How do you grip a surface where greasy side chains sit among charges and exposed backbone? That is the problem at this site on the UPF0102 protein DDW89_05570 from Gammaproteobacteria, where a helix and its neighbouring loops present all three.

The target sequence: MSGSGAQAEDIALEHLLGRGLQLITRNYRCRGGEIDLIMSDKQILVFIEVRHRTRTDFGTPEATVSHSKRRRLVLAARTYLYTHLMYAARPMRFDVLAIQGPLLERRIRWVQNAFASDE

The starting 63-residue minibinder: MKYALEYAKELVKNEDDLEDLLERIDKKLTDDEIKFFIDRFAKKGDYYFAKKLAEVLERRAAQ

Predicted complex (target, then binder):
Amino acid sequence: MSGSGAQAEDIALEHLLGRGLQLITRNYRCRGGEIDLIMSDKQILVFIEVRHRTRTDFGTPEATVSHSKRRRLVLAARTYLYTHLMYAARPMRFDVLAIQGPLLERRIRWVQNAFASDE
Amino acid sequence: MKYALEYAKELVKNEDDLEDLLERIDKKLTDDEIKFFIDRFAKKGDYYFAKKLAEVLERRAAQ
């Protein structure tokens, strides 16, 4: 993820590293989907969508992920796991790392288990 | 809570995909992990996949 989203992703990564998660990979892409951050929280694989919104009025709540985005994230996670079965016996979850506001006044909201895989 | 293998299995659409996944499982999972998933898939009602996993263990035991 280069360009306009790279700073938000860096902020999210630094935040989660500070919370004790370990990075596995970033900017994973496959046909039909992508994952911003793949991390471990002890034994748990965590697939993370990073969102940044500078304004909060009249919009979708910053932690909400659209149906189409969830499907793409889920597809990418399935593909990643299919090709990385060293993780087969690990539990997993999907998180959203929401960054709200201007960079100088940003607020970070970490939503664990933001949605289930069957959505 | 869903485990990573359960997630990966959802990509299987046909018998060719299934055989590919079983080969990967045979290369990467221990006997104990396979036994764990036999139970999990059977409890979910996927008896066919549970049987295929059991066959992996049977082949290993025959070597």

All structures and outcomes here come from comparing computed models, and none is measured. Each design mutates the parent sequence, meaning the best one so far.

Q: Binder Ala4 rests against target Leu81 and Ala88, with backbone hydrogen bonds to Ala88 and Arg90. How would affinity compare after A4Q?

A: Predicted affinity is far lower, with no reliable binding pose. Glutamine probably cannot fit where the two backbones come so close.

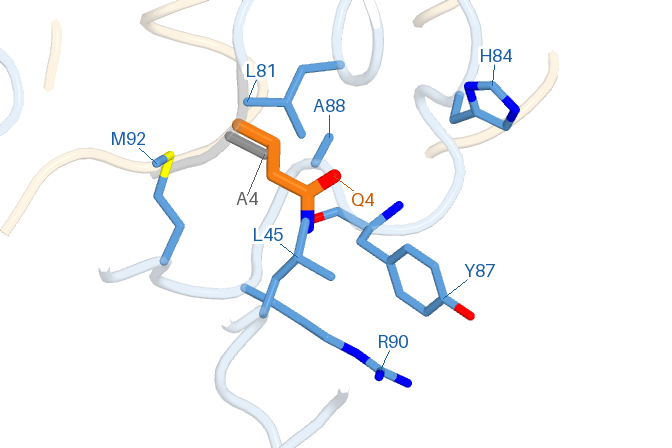
A4Q near target Leu81, Ala88 and Arg90, with the old side chain gray, the new one orange and target residues blue. Dashes in these pictures mark polar contacts in a single prediction; some don't hold up in repeat predictions, and the text doesn't count them.

Q: Binder Glu10 forms a salt bridge with target Arg78. How would E10F change engagement?

A: It weakens modelled engagement. Phe10 touches target Arg78 and Glu119, and binder Lys2 and Lys44 gain salt bridges to that glutamate. These apparently cannot replace the original charge pair.

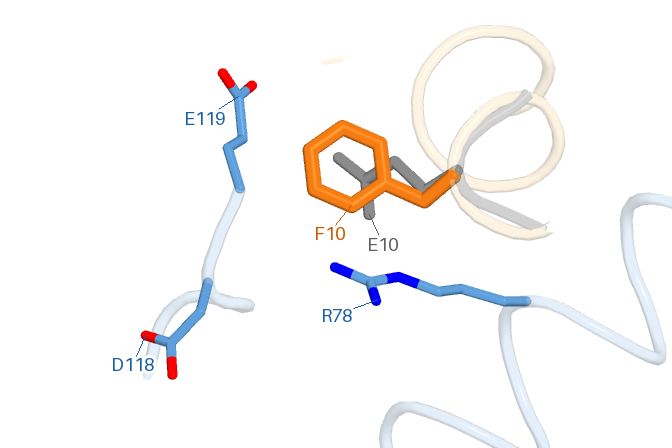
E10F beside target Arg78, Asp118 and Glu119.

Q: What follows from combining E10P, at that same salt bridge, with L21E, which replaces a leucine lying against target Tyr82?

A: The prediction is much weaker engagement, as no convincing complex emerges. Proline can disrupt a helix and glutamate suits greasy contacts poorly, so either could be responsible.

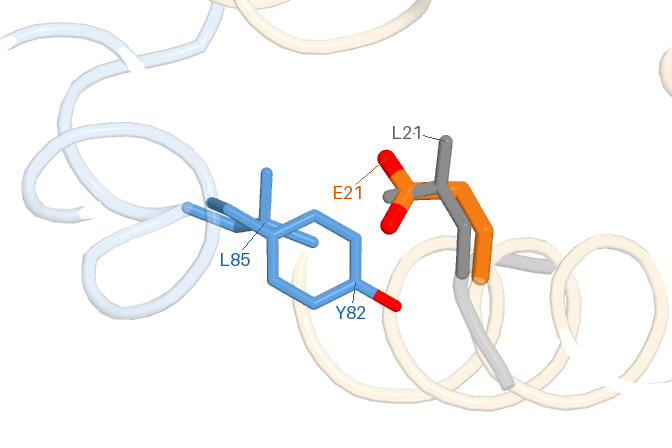
L21E beside target Tyr82 and Leu85.

Q: Binder Tyr3 covers target Ala89, Arg90 and Pro91, while binder Tyr7 spans a patch including target Val74, Ala77, Leu81 and Met92. Does binding go down with Y3D and Y7M?

A: No, predicted binding stays level, and the parent sequence stands. Asp3 keeps only target Ala89, while Met7 gives up target Val74 and Ala77. Neither ring seems essential, though the mutations could offset each other.

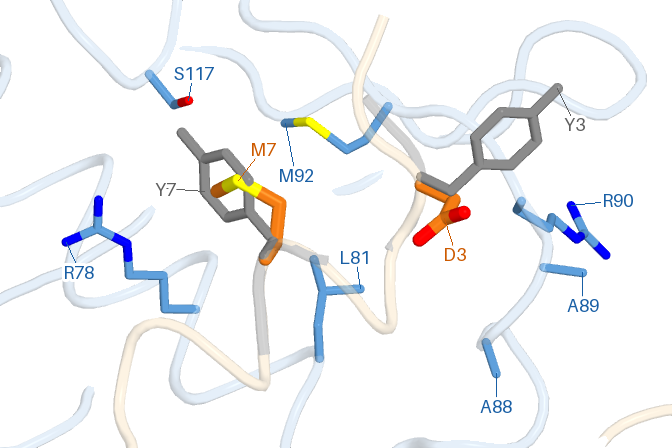
Y7M and Y3D among target Arg78, Leu81, Ala89 and Met92.

Q: Now judge Y3L with A4G, replacing the tyrosine along the target loop and the alanine against target Leu81 and Ala88. Does binding drop?

A: No, it climbs in the prediction, and both mutations enter the parent sequence. Leu3 retains the loop contacts, and Gly4 loses alanine's packing but keeps both backbone hydrogen bonds. Binder Leu29 reaches target Leu85, while binder Lys2 loses a backbone hydrogen bond to target Met92. Less bulk may ease the fit against the loop, although neither mutation can be credited alone.

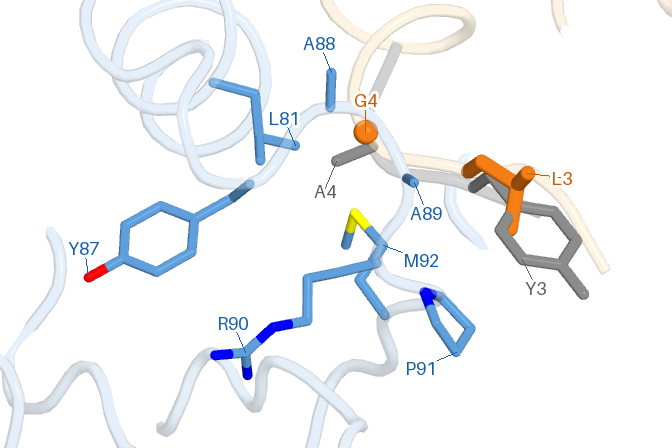
A4G and Y3L with target Leu81 and Tyr87 through Met92.

Q: Binder Leu5 touches target Ala88 and shares a backbone hydrogen bond with it. How would a design differing only by L5Y compare?

A: Its expected affinity is far below the parent sequence's, and its placement is uncertain. The larger ring may crowd this close approach.

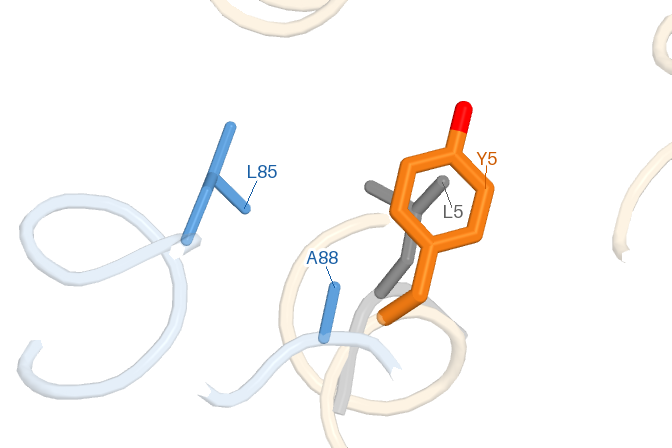
L5Y near target Leu85 and Ala88.

Q: Binder Leu11 nestles against target Arg78, Thr79 and Tyr82. How would L11V together with L5Y change engagement?

A: Modelled engagement weakens greatly, again without a dependable pose. L5Y does this alone, so we learn little about valine.

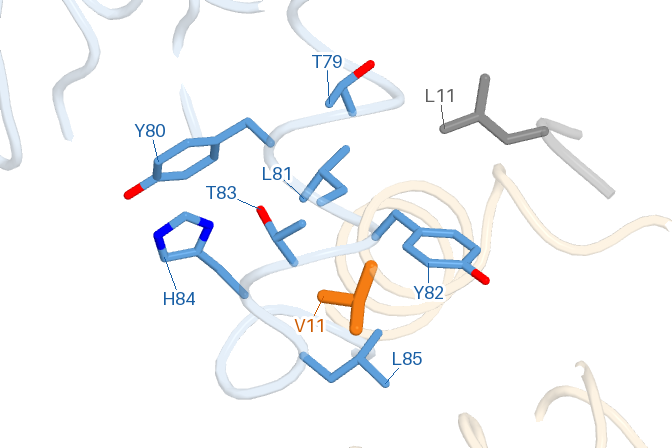
L11V, with the variant laid onto the earlier design's pose, near target Thr79 and Tyr82.

Q: Binder Leu29 sits in a loop against target Leu85 and Ala88. What would you predict for L29F?

A: Weaker engagement is expected. Phe29 keeps both partners, but binder Lys28 loses touch with target Leu85, suggesting that the ring displaces its neighbour.

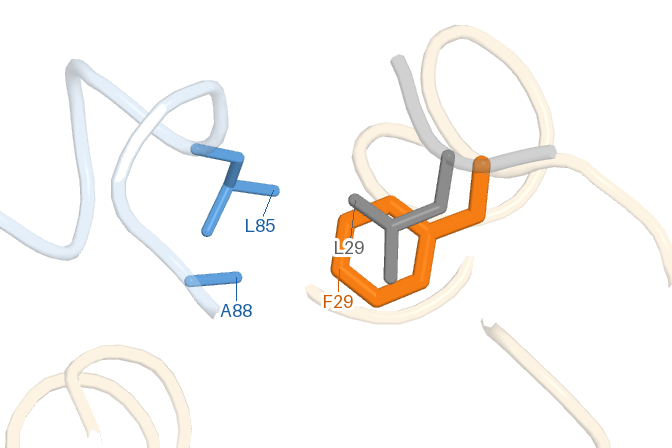
L29F beside target Leu85 and Ala88.

Q: Tyr7, in the binder's first helix, now contacts target Arg78, Leu81, Met92 and Ser117. Does binding fall after Y7V?

A: No, predicted binding rises, and Y7V is carried forward. Val7 keeps all those partners except Ser117. Binder Met1 gains target Ile44 and Met92, and binder Lys2 regains a backbone hydrogen bond to target Met92. The compact side chain may let the binder's N-terminus lie closer.

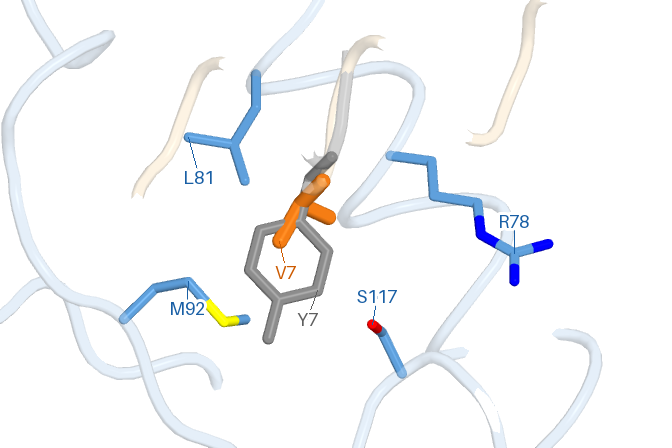
Y7V among target Arg78, Leu81, Met92 and Ser117.

Q: Binder Ala8 tucks against target Leu81 and Tyr82, and binder Phe37 against target Ala88 and Ala89. Does A8K with F37L lower binding?

A: Yes, computed binding drops sharply. The binder adopts a different pose, with Lys8 against target Leu104 and binder Leu37 just grazing it. A long, charged lysine may not fit alanine's space, but losing the phenyl ring could also matter.

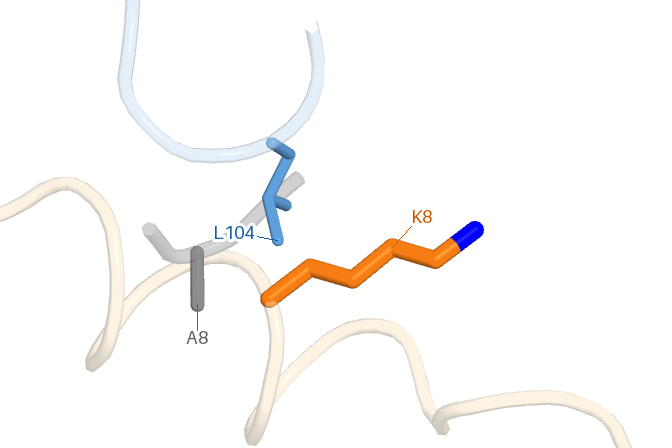
A8K near target Leu104, with the old binder laid onto the new pose.

Q: Imagine changing only the binder's Leu5, beside target Ala88, with L5I. How does affinity compare?

A: Predicted affinity is comparable, so leucine stays. Ile5 preserves the packing and backbone hydrogen bond, suggesting that a similarly sized aliphatic group fits where tyrosine does not.

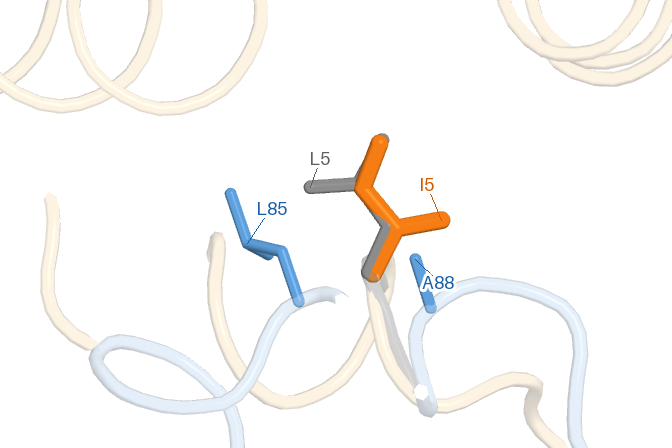
L5I near target Leu85 and Ala88.

Q: Asp17 and Leu21, in the binder's second helix, both contact target Tyr82. What do D17E and L21F do to engagement?

A: They leave modelled engagement about unchanged and are not kept. Phe21 lies against the tyrosine, Glu17 only brushes it, and binder Asp20 loses its contacts there. This patch seems to accept more than one arrangement.

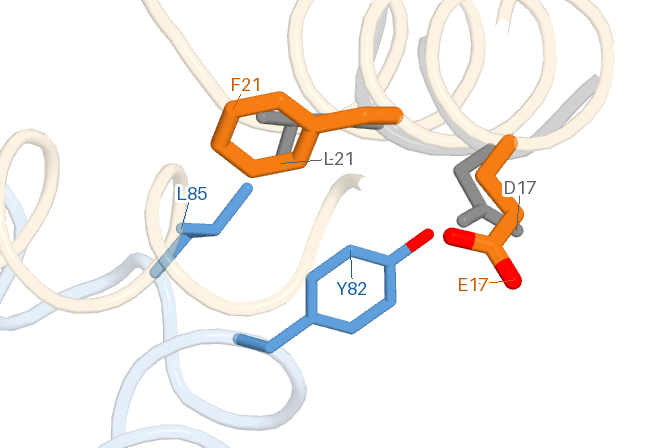
L21F and D17E around target Tyr82 and Leu85.

Q: Binder Glu10 pairs with target Arg78 and hydrogen-bonds to Ser117, while binder Asp20 hydrogen-bonds to target Tyr82. What is the consequence of E10D plus D20Y?

A: Engagement is predicted to be weaker. Both new residues still touch the target, but those polar interactions disappear, as do binder Lys2's links to target Ser117 and Asp118. Aspartate may be too short for the salt bridge, though D20Y could share the blame.

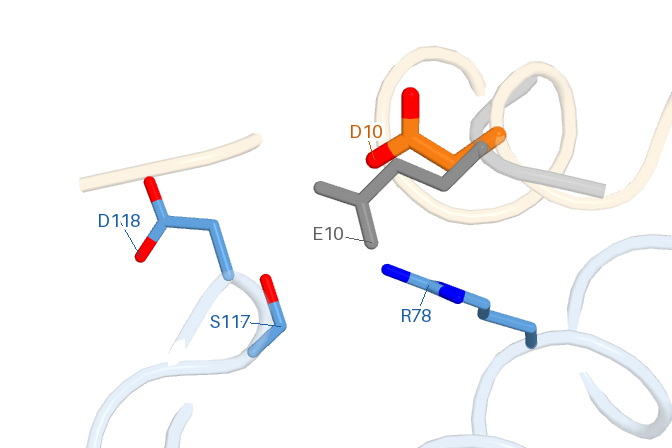
E10D beside target Arg78, Ser117 and Asp118.

Q: Binder Leu3 lies along target Ala89, Arg90 and Pro91. Does binding go down with L3M?

A: No, it is predicted to stay level, and leucine remains. Met3 touches the same residues, so another flexible hydrophobic side chain seems to serve equally well.

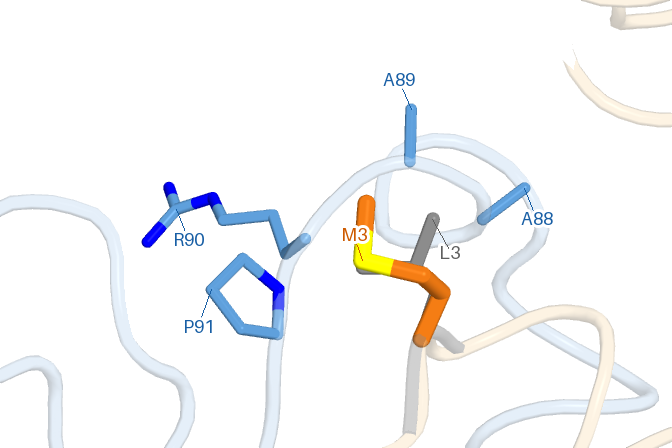
L3M along target Ala88 through Pro91.

Q: Binder Lys2 bonds with target Met92, Ser117 and Asp118, and binder Val7 touches target Arg78, Leu81 and Met92. Does binding drop with K2R and V7F?

A: Yes, predicted binding drops. Phe7 reaches more of the target, but Arg2 keeps only its backbone hydrogen bond and binder Met1 leaves target Ile44. Bulk at position 7 may again hinder the N-terminus, although arginine's effect cannot be separated.

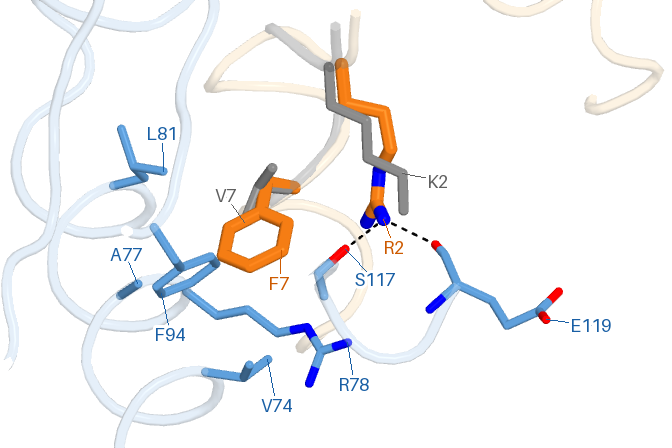
V7F and K2R near target Val74, Arg78, Phe94 and Ser117.

Q: Binder Ala8 sits against target Leu81 and Tyr82, and binder Arg24 leans on that same tyrosine from the second helix. How would affinity compare in a design with A8L and R24Y?

A: Predicted affinity is far lower than the parent sequence's, and the binder has no trustworthy placement from which to read new contacts. Both designs that enlarge Ala8 fare badly, hinting that space there is tight, but each carries a second mutation that could be responsible.

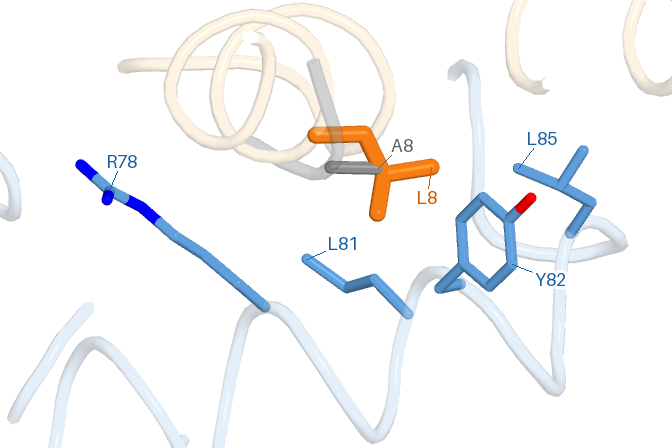
A8L near target Arg78, Leu81, Tyr82 and Leu85.

The best design overall carries Y3L, A4G and Y7V, and its predicted binding is far better than the starting design's.

Its sequence: MKLGLEVAKELVKNEDDLEDLLERIDKKLTDDEIKFFIDRFAKKGDYYFAKKLAEVLERRAAQ

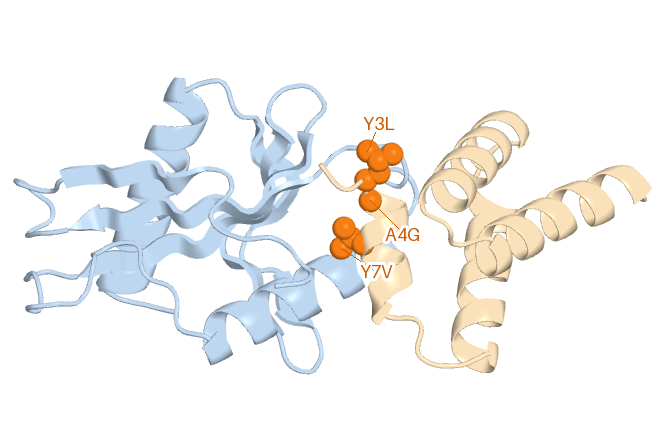
The final complex, with the target pale blue, the binder pale orange and side chains that differ from the start as orange spheres.

The predictions favor a binder whose backbone at positions 2, 4 and 5 hydrogen-bonds to target Met92, Arg90 and Ala88. Modest side chains suit this close approach: leucine or methionine at 3, glycine at 4 (introduced together with Leu3), leucine or isoleucine at 5, and valine at 7. Binder Ala8, Leu11, Leu21, Leu29 and Phe37 supply the surrounding hydrophobic packing, while binder Glu10 and Lys2 pair with target Arg78 and Asp118, respectively.

The models argue against losing those salt bridges, and against added bulk at binder positions 4, 5, 7 and 29. The same may hold at 8, which is only mutated alongside other positions. At this site, a side chain that touches more of the target does not necessarily improve predicted binding.